Mutations in an antibody Fv designed against a Dulem virus 197 nonstructural protein

The target was a nonstructural protein of Dulem virus 197, possibly a single domain of it: MTIFAIYDLKAKKFVSYYVVDNTADFIRSIVSLVNSGKEENNLVKYSDEFELYKIGVIDSIDGSISALHELVGLLSDFRGAVAHV

The starting antibody Fv was: VH: QVQLQQSGAELVRPGTSVKMSCKAAGYSSTNNYIGWIKQRPGHGLEWIGDIDIRNGKTNYNEKFKVKATLTADTSSVTAYMQLSSLTSEDSAIYYCTRVLARGFSYWGQGTLVTVSA VL: DIVMTQSPSSLAMSVGQKVTLSCKSSQSVFDPQEQVNYLAWYQQKPGQSPKMLVYFANFLDSGVPDRFIGSGSGTDFTLTISSVQAEDLADYFCQQGLNGRSTFGAGTKLELK

Predicted starting complex, target first:
């Protein structure tokens, strides 16, 4: 499983955490959210102030957690994008 | 917005060394990976390696492990690449990029290196 | 190293035509732990730096027109331009990034017919 987190550039801290088993499906949900027009959600309204990170992996056999610090992109990097399956 | 500013073109002789720079601006405080890409005229792109500016950790393409040396200055947010023992095969454009988990989204303007006898 | 093979090496097109570019890898670029293909497409115009178009095989980068369509999985990938525009005339490169060790295809040159 992969651990993702949202970093708030203004607050200078991580604010949300996600544990996922399918990165492509998760990125598709992020693209859908950012392009939803739901401006009541701060991640949509202020998408240029939040970054998405891959911060770890969980070994499904022994449950060990390995730390990562990999930038996926600014949330506004997903605006206007369309995922074709 | 991330911007990568590379140092100017270099005209150098075979057997010498050259060092080029890549300065990051508009930079996230939590991620500092800079990659280096070689392009020769009429050839494809070759990944040389990357460096985490924060801690100097490197990841090299084995093909370039002897040719290239990656360093960084954390305070100036600048990555450097030195190429040693230059030959005509090192004549190329060298790009720096910001390395993201999804790919190379931000590219510098390139540094042209010309190795001429 | 994972070898990336692009075809054709060059292609001449008229504005409005549909273009399909092929990229094949010598090994799967699918990460089974993450369930994602580490495959990207780049456009390079003369005298310019490369620009990312597609990441994770089929996700468009921001600001890329939706006429660009990435598809494929494992070892076989395509970039389709549904209706070529004059500004799409460029070199196109595929890139794999599995396990942080990137390799690129040799490119496809798209020219005006």
């Amino acid at each position: 499983m992969t651990i993702f987190a949202i970093y708030d550039l203004k607050a200078k801290k991580f604010v949300s955490y996600y544990v996922v088993d399918n990165t492509a499906d998760f990125i598709r949900s992020i693209v859908s959210l950012v392009n939803s027009g739901k401006e009541e959600n701060n991640l949509v309204k202020y998408s240029d102030e939040f970054e998405l990170y891959k911060i770890g992996v969980i070994d499904s056999i022994d449950g060990s957690i390995s730390a990562l610090h990999e930038l996926v992109g600014l949330l506004s990097d997903f605006r206007g994008a369309v995922a074709h399956v | 917005q991330v911007q990568l500013q590379q140092s100017g073109a270099e005209l150098v002789r075979p057997g010498t060394s050259v060092k080029m720079s890549c300065k990051a601006a508009g930079y996230s405080s939590t991620n500092n990976y800079i990659g280096w890409i070689k392009q020769r005229p009429g050839h494809g792109l070759e990944w040389i390696g990357d460096i985490d500016i924060r801690n100097g950790k490197t990841n090299y393409n084995e093909k370039f492990k002897v040719k290239a040396t990656l360093t960084a200055d954390t305070s100036s947010v600048t990555a450097y690449m030195q190429l040693s023992s230059l030959t005509s095969e090192d004549s190329a454009i060298y790009y720096c990029t910001r390395v993201l988990a999804r790919g190379f989204s931000y590219w510098g303007q390139g540094t042209l290196v010309t190795v001429s006898a | 190293d994972i070898v990336m093979t692009q075809s054709p090496s060059s292609l001449a097109m008229s504005v409005g035509q549909k273009v399909t570019l092929s990229c094949k890898s010598s090994q799967s670029v699918f990460d089974p732990q993450e369930q994602v293909n580490y495959l990207a497409w780049y456009q390079q115009k003369p005298g310019q730096s490369p620009k990312m178009l597609v990441y994770f095989a089929n996700f468009l980068d921001s600001g890329v027109p939706d006429r660009f369509i990435g598809s494929g999985s494992g070892t076989d990938f395509t970039l389709t331009i549904s209706s070529v525009q004059a500004e799409d005339l460029a070199d196109y490169f595929c890139q794999q990034g599995l396990n942080g060790r990137s390799t690129f295809g040799a490119g496809t040159k798209l020219e005006l017919k």

The site had a strand surface, where the VH loops met Y7, E51, Y53, L71, V72 and the nearby loop residue H69. It also had a helical surface, where the VL loops covered T23, A24, I27, R28 and V31. VL further reached K54 and F78, and both chains approached D77.

All structures and binding outcomes here came from prediction, and none was measured in an assay. Residues are numbered sequentially along each chain. Binder residues carry the prefix VH or VL, and unprefixed residues belong to the target. Each mutant was compared with the parent sequence, meaning the best design up to that point.

Mutant 1. VH Y106F was combined with VL F59G. The CDR-H3 tyrosine had only grazed D77, whereas the CDR-L2 phenylalanine had rested against A24, I27, R28, V31 and A83. The mutant was predicted to bind far less tightly than the parent sequence, and no reliable complex emerged. Stripping the ring from a largely hydrophobic helix face was the likelier cause, although neither mutation was tested alone.

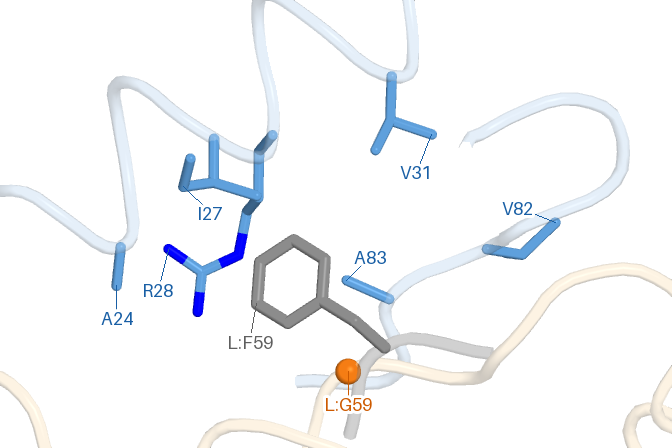
VL F59G beside A24, I27, R28 and V31, with the old side chain gray, the new residue orange and target residues blue, as in all close-ups. Throughout, dashed lines are the polar contacts of just the one model drawn; the text goes by what most predictions agree on, which may be fewer bonds.

Mutant 2. VH S28G was paired with VL Y55P. The CDR-H1 serine had hydrogen-bonded to E51, and the framework tyrosine had leaned on F78. A large loss of affinity was predicted, and the binder could not be placed with confidence. Both side-chain contacts were forfeited, and proline may also have distorted the strand leading into CDR-L2, but these effects could not be separated.

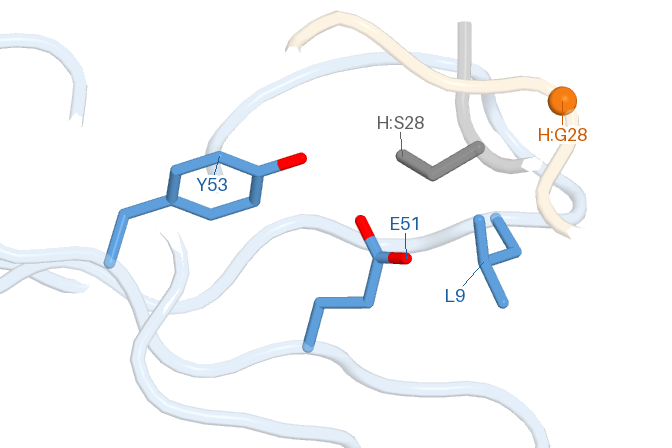
VH S28G with target residues L9, E51 and Y53.

Mutant 3. VL D61R reversed the charge of a CDR-L2 residue that had no lasting contact with the target. The prediction classed it as affinity-neutral, and the parent sequence was retained. Arginine found no steady partner either, even with D77 nearby, which suggested that charge mattered little here.

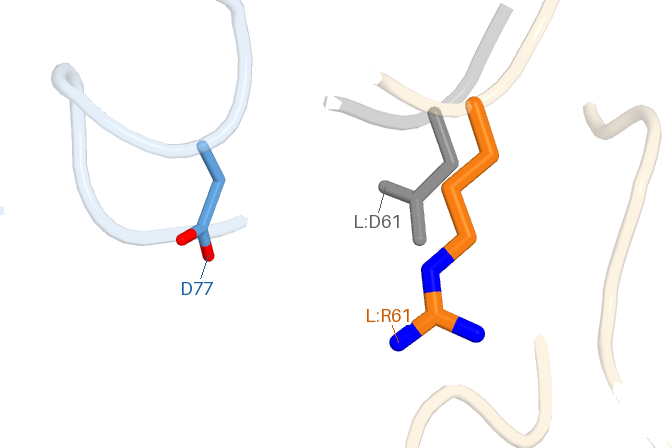
VL D61R with target residue D77.

Mutant 4. VH N31V replaced a CDR-H1 asparagine that had brushed H69. With valine introduced, the computed affinity held steady, and the mutation was not kept. Valine made no persistent contact. VH R54 gained a hydrogen bond to the H69 backbone while VH T30 lost one to Y53, changes that may have offset each other.

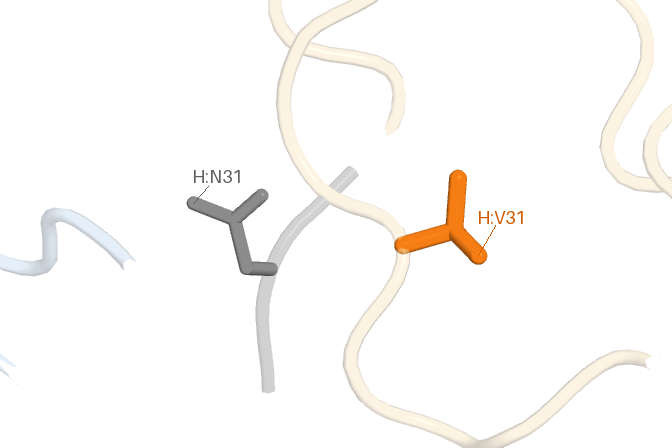
VH N31V, with the old binder laid onto the new pose and no target residue close enough to be drawn.

Mutant 5. VL E34S shortened a CDR-L1 glutamate that had formed a salt bridge with K54 and had hydrogen-bonded to T23 through both backbone and side chain. The mutant was expected to bind much more weakly, and it yielded no dependable pose. Serine lacks the charge and reach to pair with K54 in the same way, so the glutamate probably anchored this loop at the start of the helix.

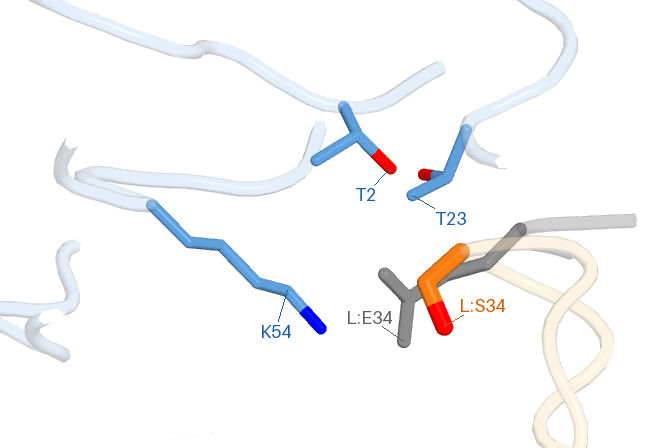
VL E34S with target residues T2, T23 and K54.

Mutant 6. VH R102Y was combined with VL L60Q. The CDR-H3 arginine had lain against V72, hydrogen-bonded to its backbone and formed a salt bridge with D77, and the CDR-L2 leucine had touched A81. The pair was predicted to lose affinity and was discarded. Tyrosine packed against V72 and F78, while glutamine met V82 and bonded to it backbone to backbone. VH R98 took over the salt bridge to D77, and VH L100 reached V72 and G73, but VH T30 lost its packing against Y7 and VL S62 against D77. This rearrangement apparently cost more than it returned, though neither mutation could be singled out.

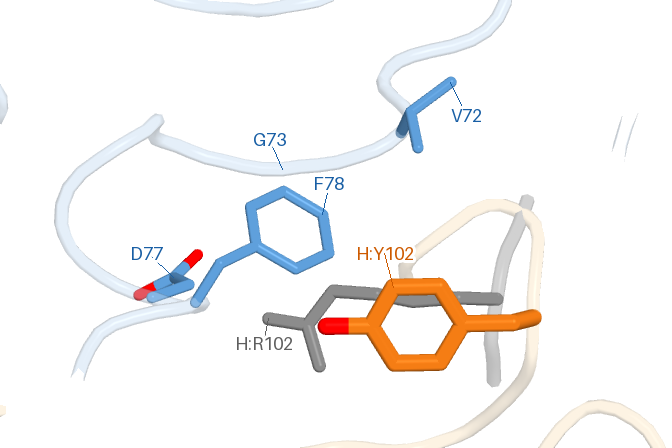
VH R102Y with target residues V72, G73, D77 and F78.

Mutant 7. VH N31G was paired with VH R102T, replacing the asparagine near H69 and the arginine that engaged V72 and D77. The computed classification was affinity-neutral, so the parent sequence stood. The glycine backbone hydrogen-bonded to Y53, while threonine kept only a faint contact with V72. A gain in CDR-H1 may have balanced a loss in CDR-H3. In this combination, at least, the arginine was dispensable.

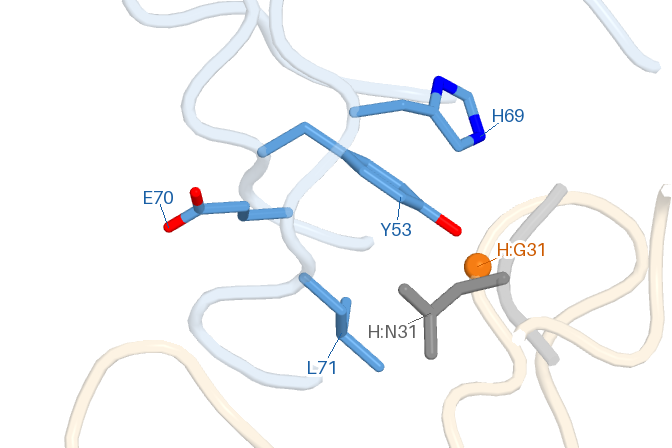
VH N31G with target residues Y53, H69, E70 and L71.

Mutant 8. VH N31G was combined with VL D61N, changing the asparagine that skimmed H69 and the aspartate that lacked a steady partner. With these mutations the predicted affinity rose, and both entered the parent sequence. The glycine backbone again bonded to Y53, and VH T30 gained a backbone hydrogen bond to Y53 and a hydrogen bond to H69. VL N61 just reached A81. Glycine plausibly let CDR-H1 settle closer to the strands, as valine had not, but a contribution from VL D61N could not be excluded.

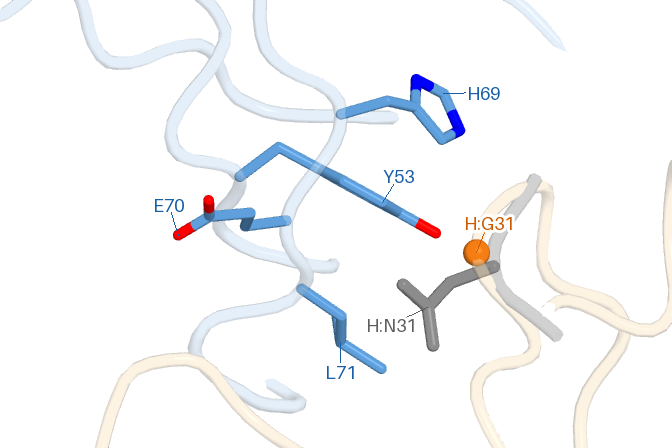
VH N31G shown against Y53, H69, E70 and L71 of the target.

Mutant 9. VH Y106S was paired with VL Y55H. In the current parent sequence, VH Y106 hydrogen-bonded to D77 and VL Y55 rested on F78. The mutant was predicted to bind less tightly and was set aside. Serine lost touch with the target, whereas histidine still packed against F78, and VL S62 gained a backbone-to-backbone bond with D77. Serine was probably too short to deliver its hydroxyl to D77, although the smaller, more polar ring against F78 may also have contributed.

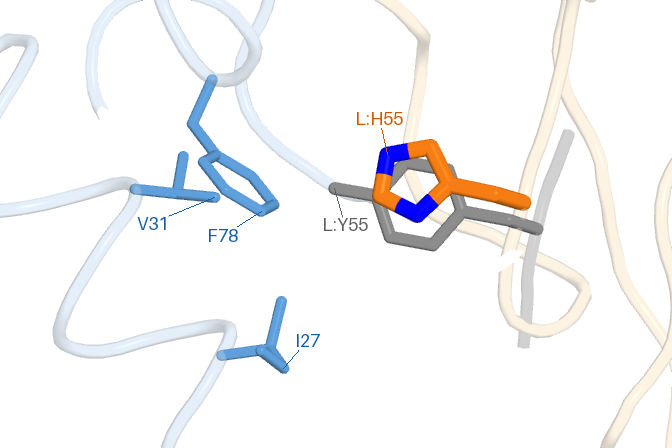
VL Y55H with target residues I27, V31 and F78.

Mutant 10. VH S28T added a methyl group to a serine that by now only grazed L9. The mutant was expected to keep the affinity of the parent sequence and was not adopted. Threonine touched L9 just as lightly, consistent with a position at the rim of the interface.

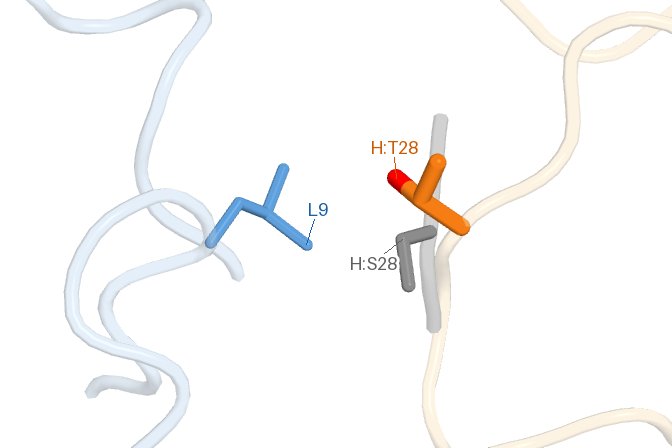
VH S28T with target residue L9.

Mutant 11. VH Y27F was combined with VL F59L. The CDR-H1 tyrosine had packed against L9 and E51, and the phenylalanine against A24, I27, R28 and A83. The prediction classed the pair as affinity-reducing, and the parent sequence was unchanged. VH F27 held no steady contact, and VL L59 reached only I27. VL E34 also lost a hydrogen bond to T23, and VL Y55 came away from F78. Leucine seemed too small to cover the helix face, in line with mutant 1, but the missing tyrosine hydroxyl may have shared the cost.

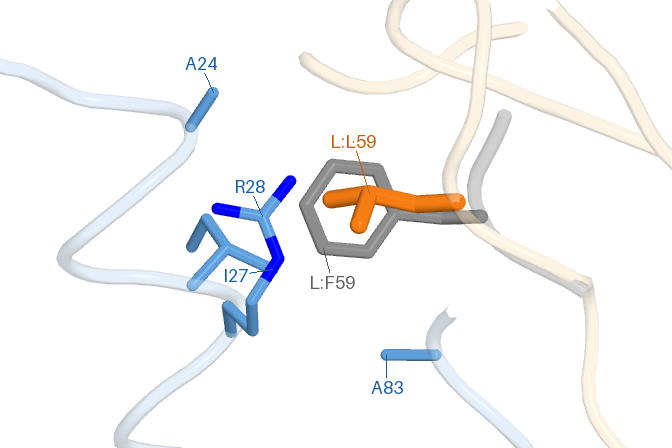
VL F59L with target residues A24, I27, R28 and A83.

Mutant 12. VL N58Q lengthened a CDR-L2 amide that had lightly touched R28 and V85. With glutamine introduced, the modelled affinity rose, and the mutation was carried forward. Glutamine brushed A24 and H84 as well as R28 and V85. VL Q35 gained a backbone-to-backbone hydrogen bond with A24, while VL E34 lost its side-chain bond to T23. The direct contacts remained slight, so the benefit may have come from a reseating of CDR-L1 on the helix.

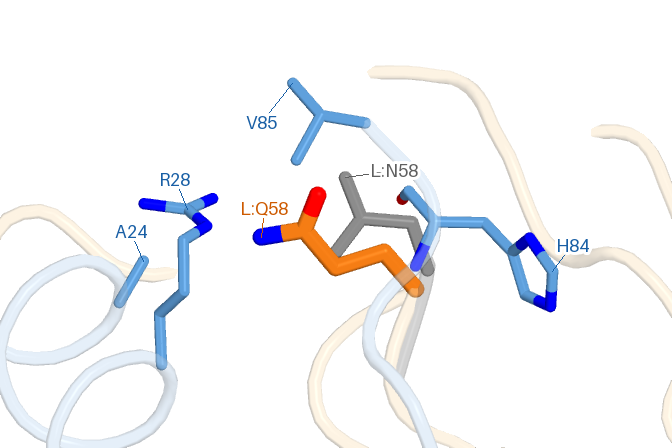
VL N58Q with target residues A24, R28, H84 and V85.

Mutant 13. VH R98F replaced an arginine at the base of CDR-H3 that had marginal contact with E51 and L71. The mutant was predicted to bind about as well as the parent sequence and was not retained. Phenylalanine made no lasting contact, which suggested that the arginine had contributed little at this stage.

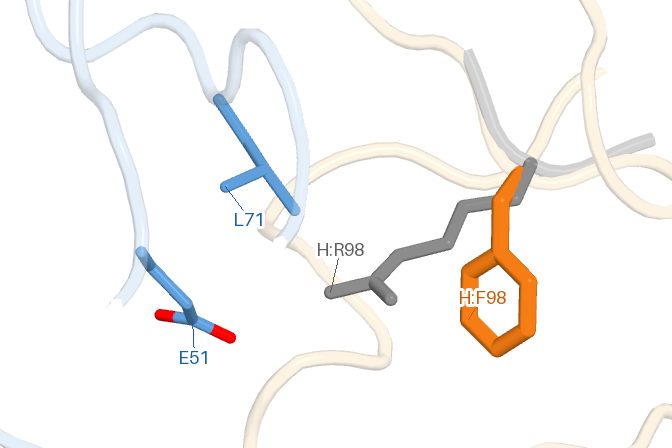
VH R98F with target residues E51 and L71.

Mutant 14. VH Y33T was paired with VL D31S. The CDR-H1 tyrosine had grazed H69, and the CDR-L1 aspartate had no steady target contact. A gain in affinity was predicted, and both mutations joined the parent sequence. Neither new residue engaged the target consistently, although VH T30 gained packing against Y53. Less bulk in CDR-H1 may have eased its approach, but the contacts did not clearly explain the gain or assign it to either mutation.

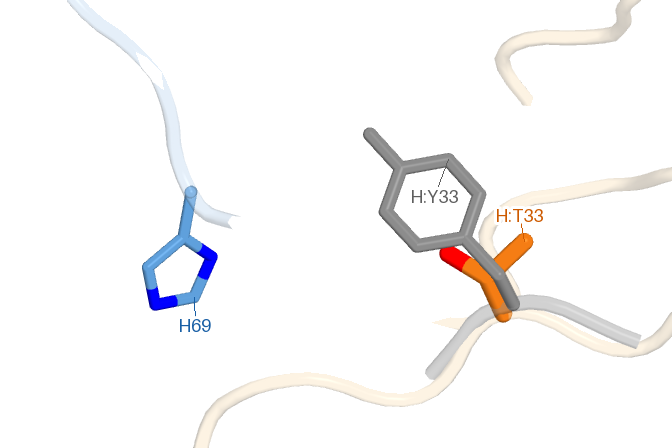
VH Y33T with target residue H69.

Mutant 15. VH L100F was combined with VL E34S. The CDR-H3 leucine had packed against L71, and the glutamate still held T23 through its backbone and K54 through a salt bridge. The pair was classed in the prediction as strongly affinity-reducing, gave no trustworthy complex and was dropped. VL E34S alone had done the same in mutant 5 and was probably sufficient here, leaving the effect of VH L100F unknown.

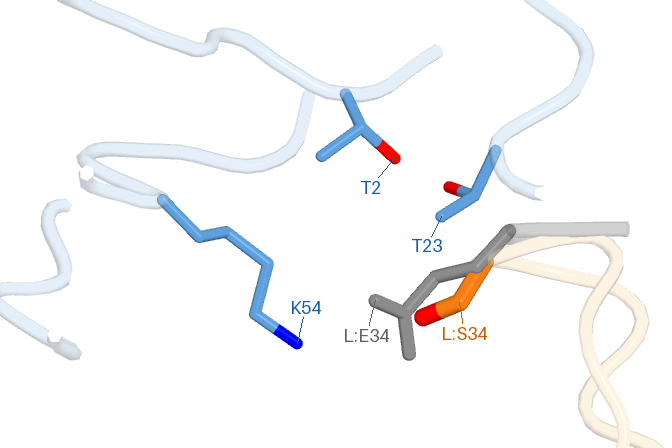
VL E34S with T2, T23 and K54, the mutant laid onto the pose of the parent sequence.

The best design overall was mutant 14, which carried VH N31G and Y33T together with VL D31S, N58Q and D61N. It was predicted to bind far better than the starting Fv, with a confidently modelled interface.

Its sequence was: VH: QVQLQQSGAELVRPGTSVKMSCKAAGYSSTGNTIGWIKQRPGHGLEWIGDIDIRNGKTNYNEKFKVKATLTADTSSVTAYMQLSSLTSEDSAIYYCTRVLARGFSYWGQGTLVTVSA VL: DIVMTQSPSSLAMSVGQKVTLSCKSSQSVFSPQEQVNYLAWYQQKPGQSPKMLVYFAQFLNSGVPDRFIGSGSGTDFTLTISSVQAEDLADYFCQQGLNGRSTFGAGTKLELK

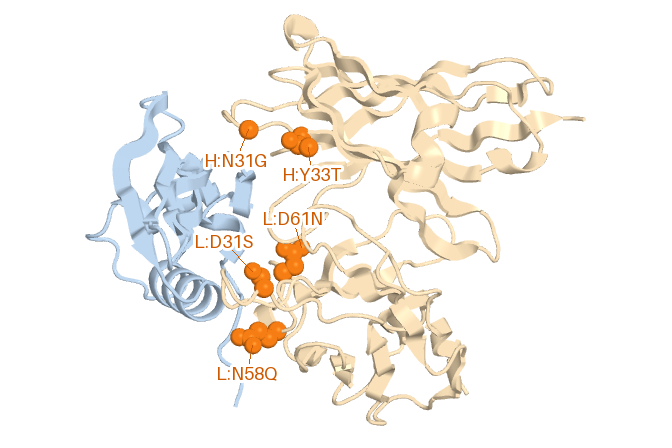
The final complex, with the target pale blue, the binder pale orange and side chains that differ from the start shown as orange spheres.

On the helical side of this target, the predictions favored a long acidic side chain, VL E34, paired with K54, and CDR-L1 backbone hydrogen bonds to T23 and A24. They also favored aromatic cover, with VL F59 over A24, I27 and R28 and VL Y55 against F78, although mutations at these positions were tested only in pairs. Glutamine was preferred to asparagine at VL 58.

On the strand side, the predictions favored a compact CDR-H1, with VH T30 packed among Y7, F14, Y53 and H69 and the backbone of VH G31 bonded to Y53. VH L100 and A101 lay along L71 and V72, and the long polar side chains of VH R102 and Y106 reached D77. VH R98 formed a salt bridge with E51 in the final model, but it had tolerated replacement earlier, as had VH S28 (by threonine) and VL D61. The change most clearly to avoid was shortening VL E34 to serine. Mutants that shrank VL F59, or replaced VL Y55 or VH Y106, were also consistently disfavored.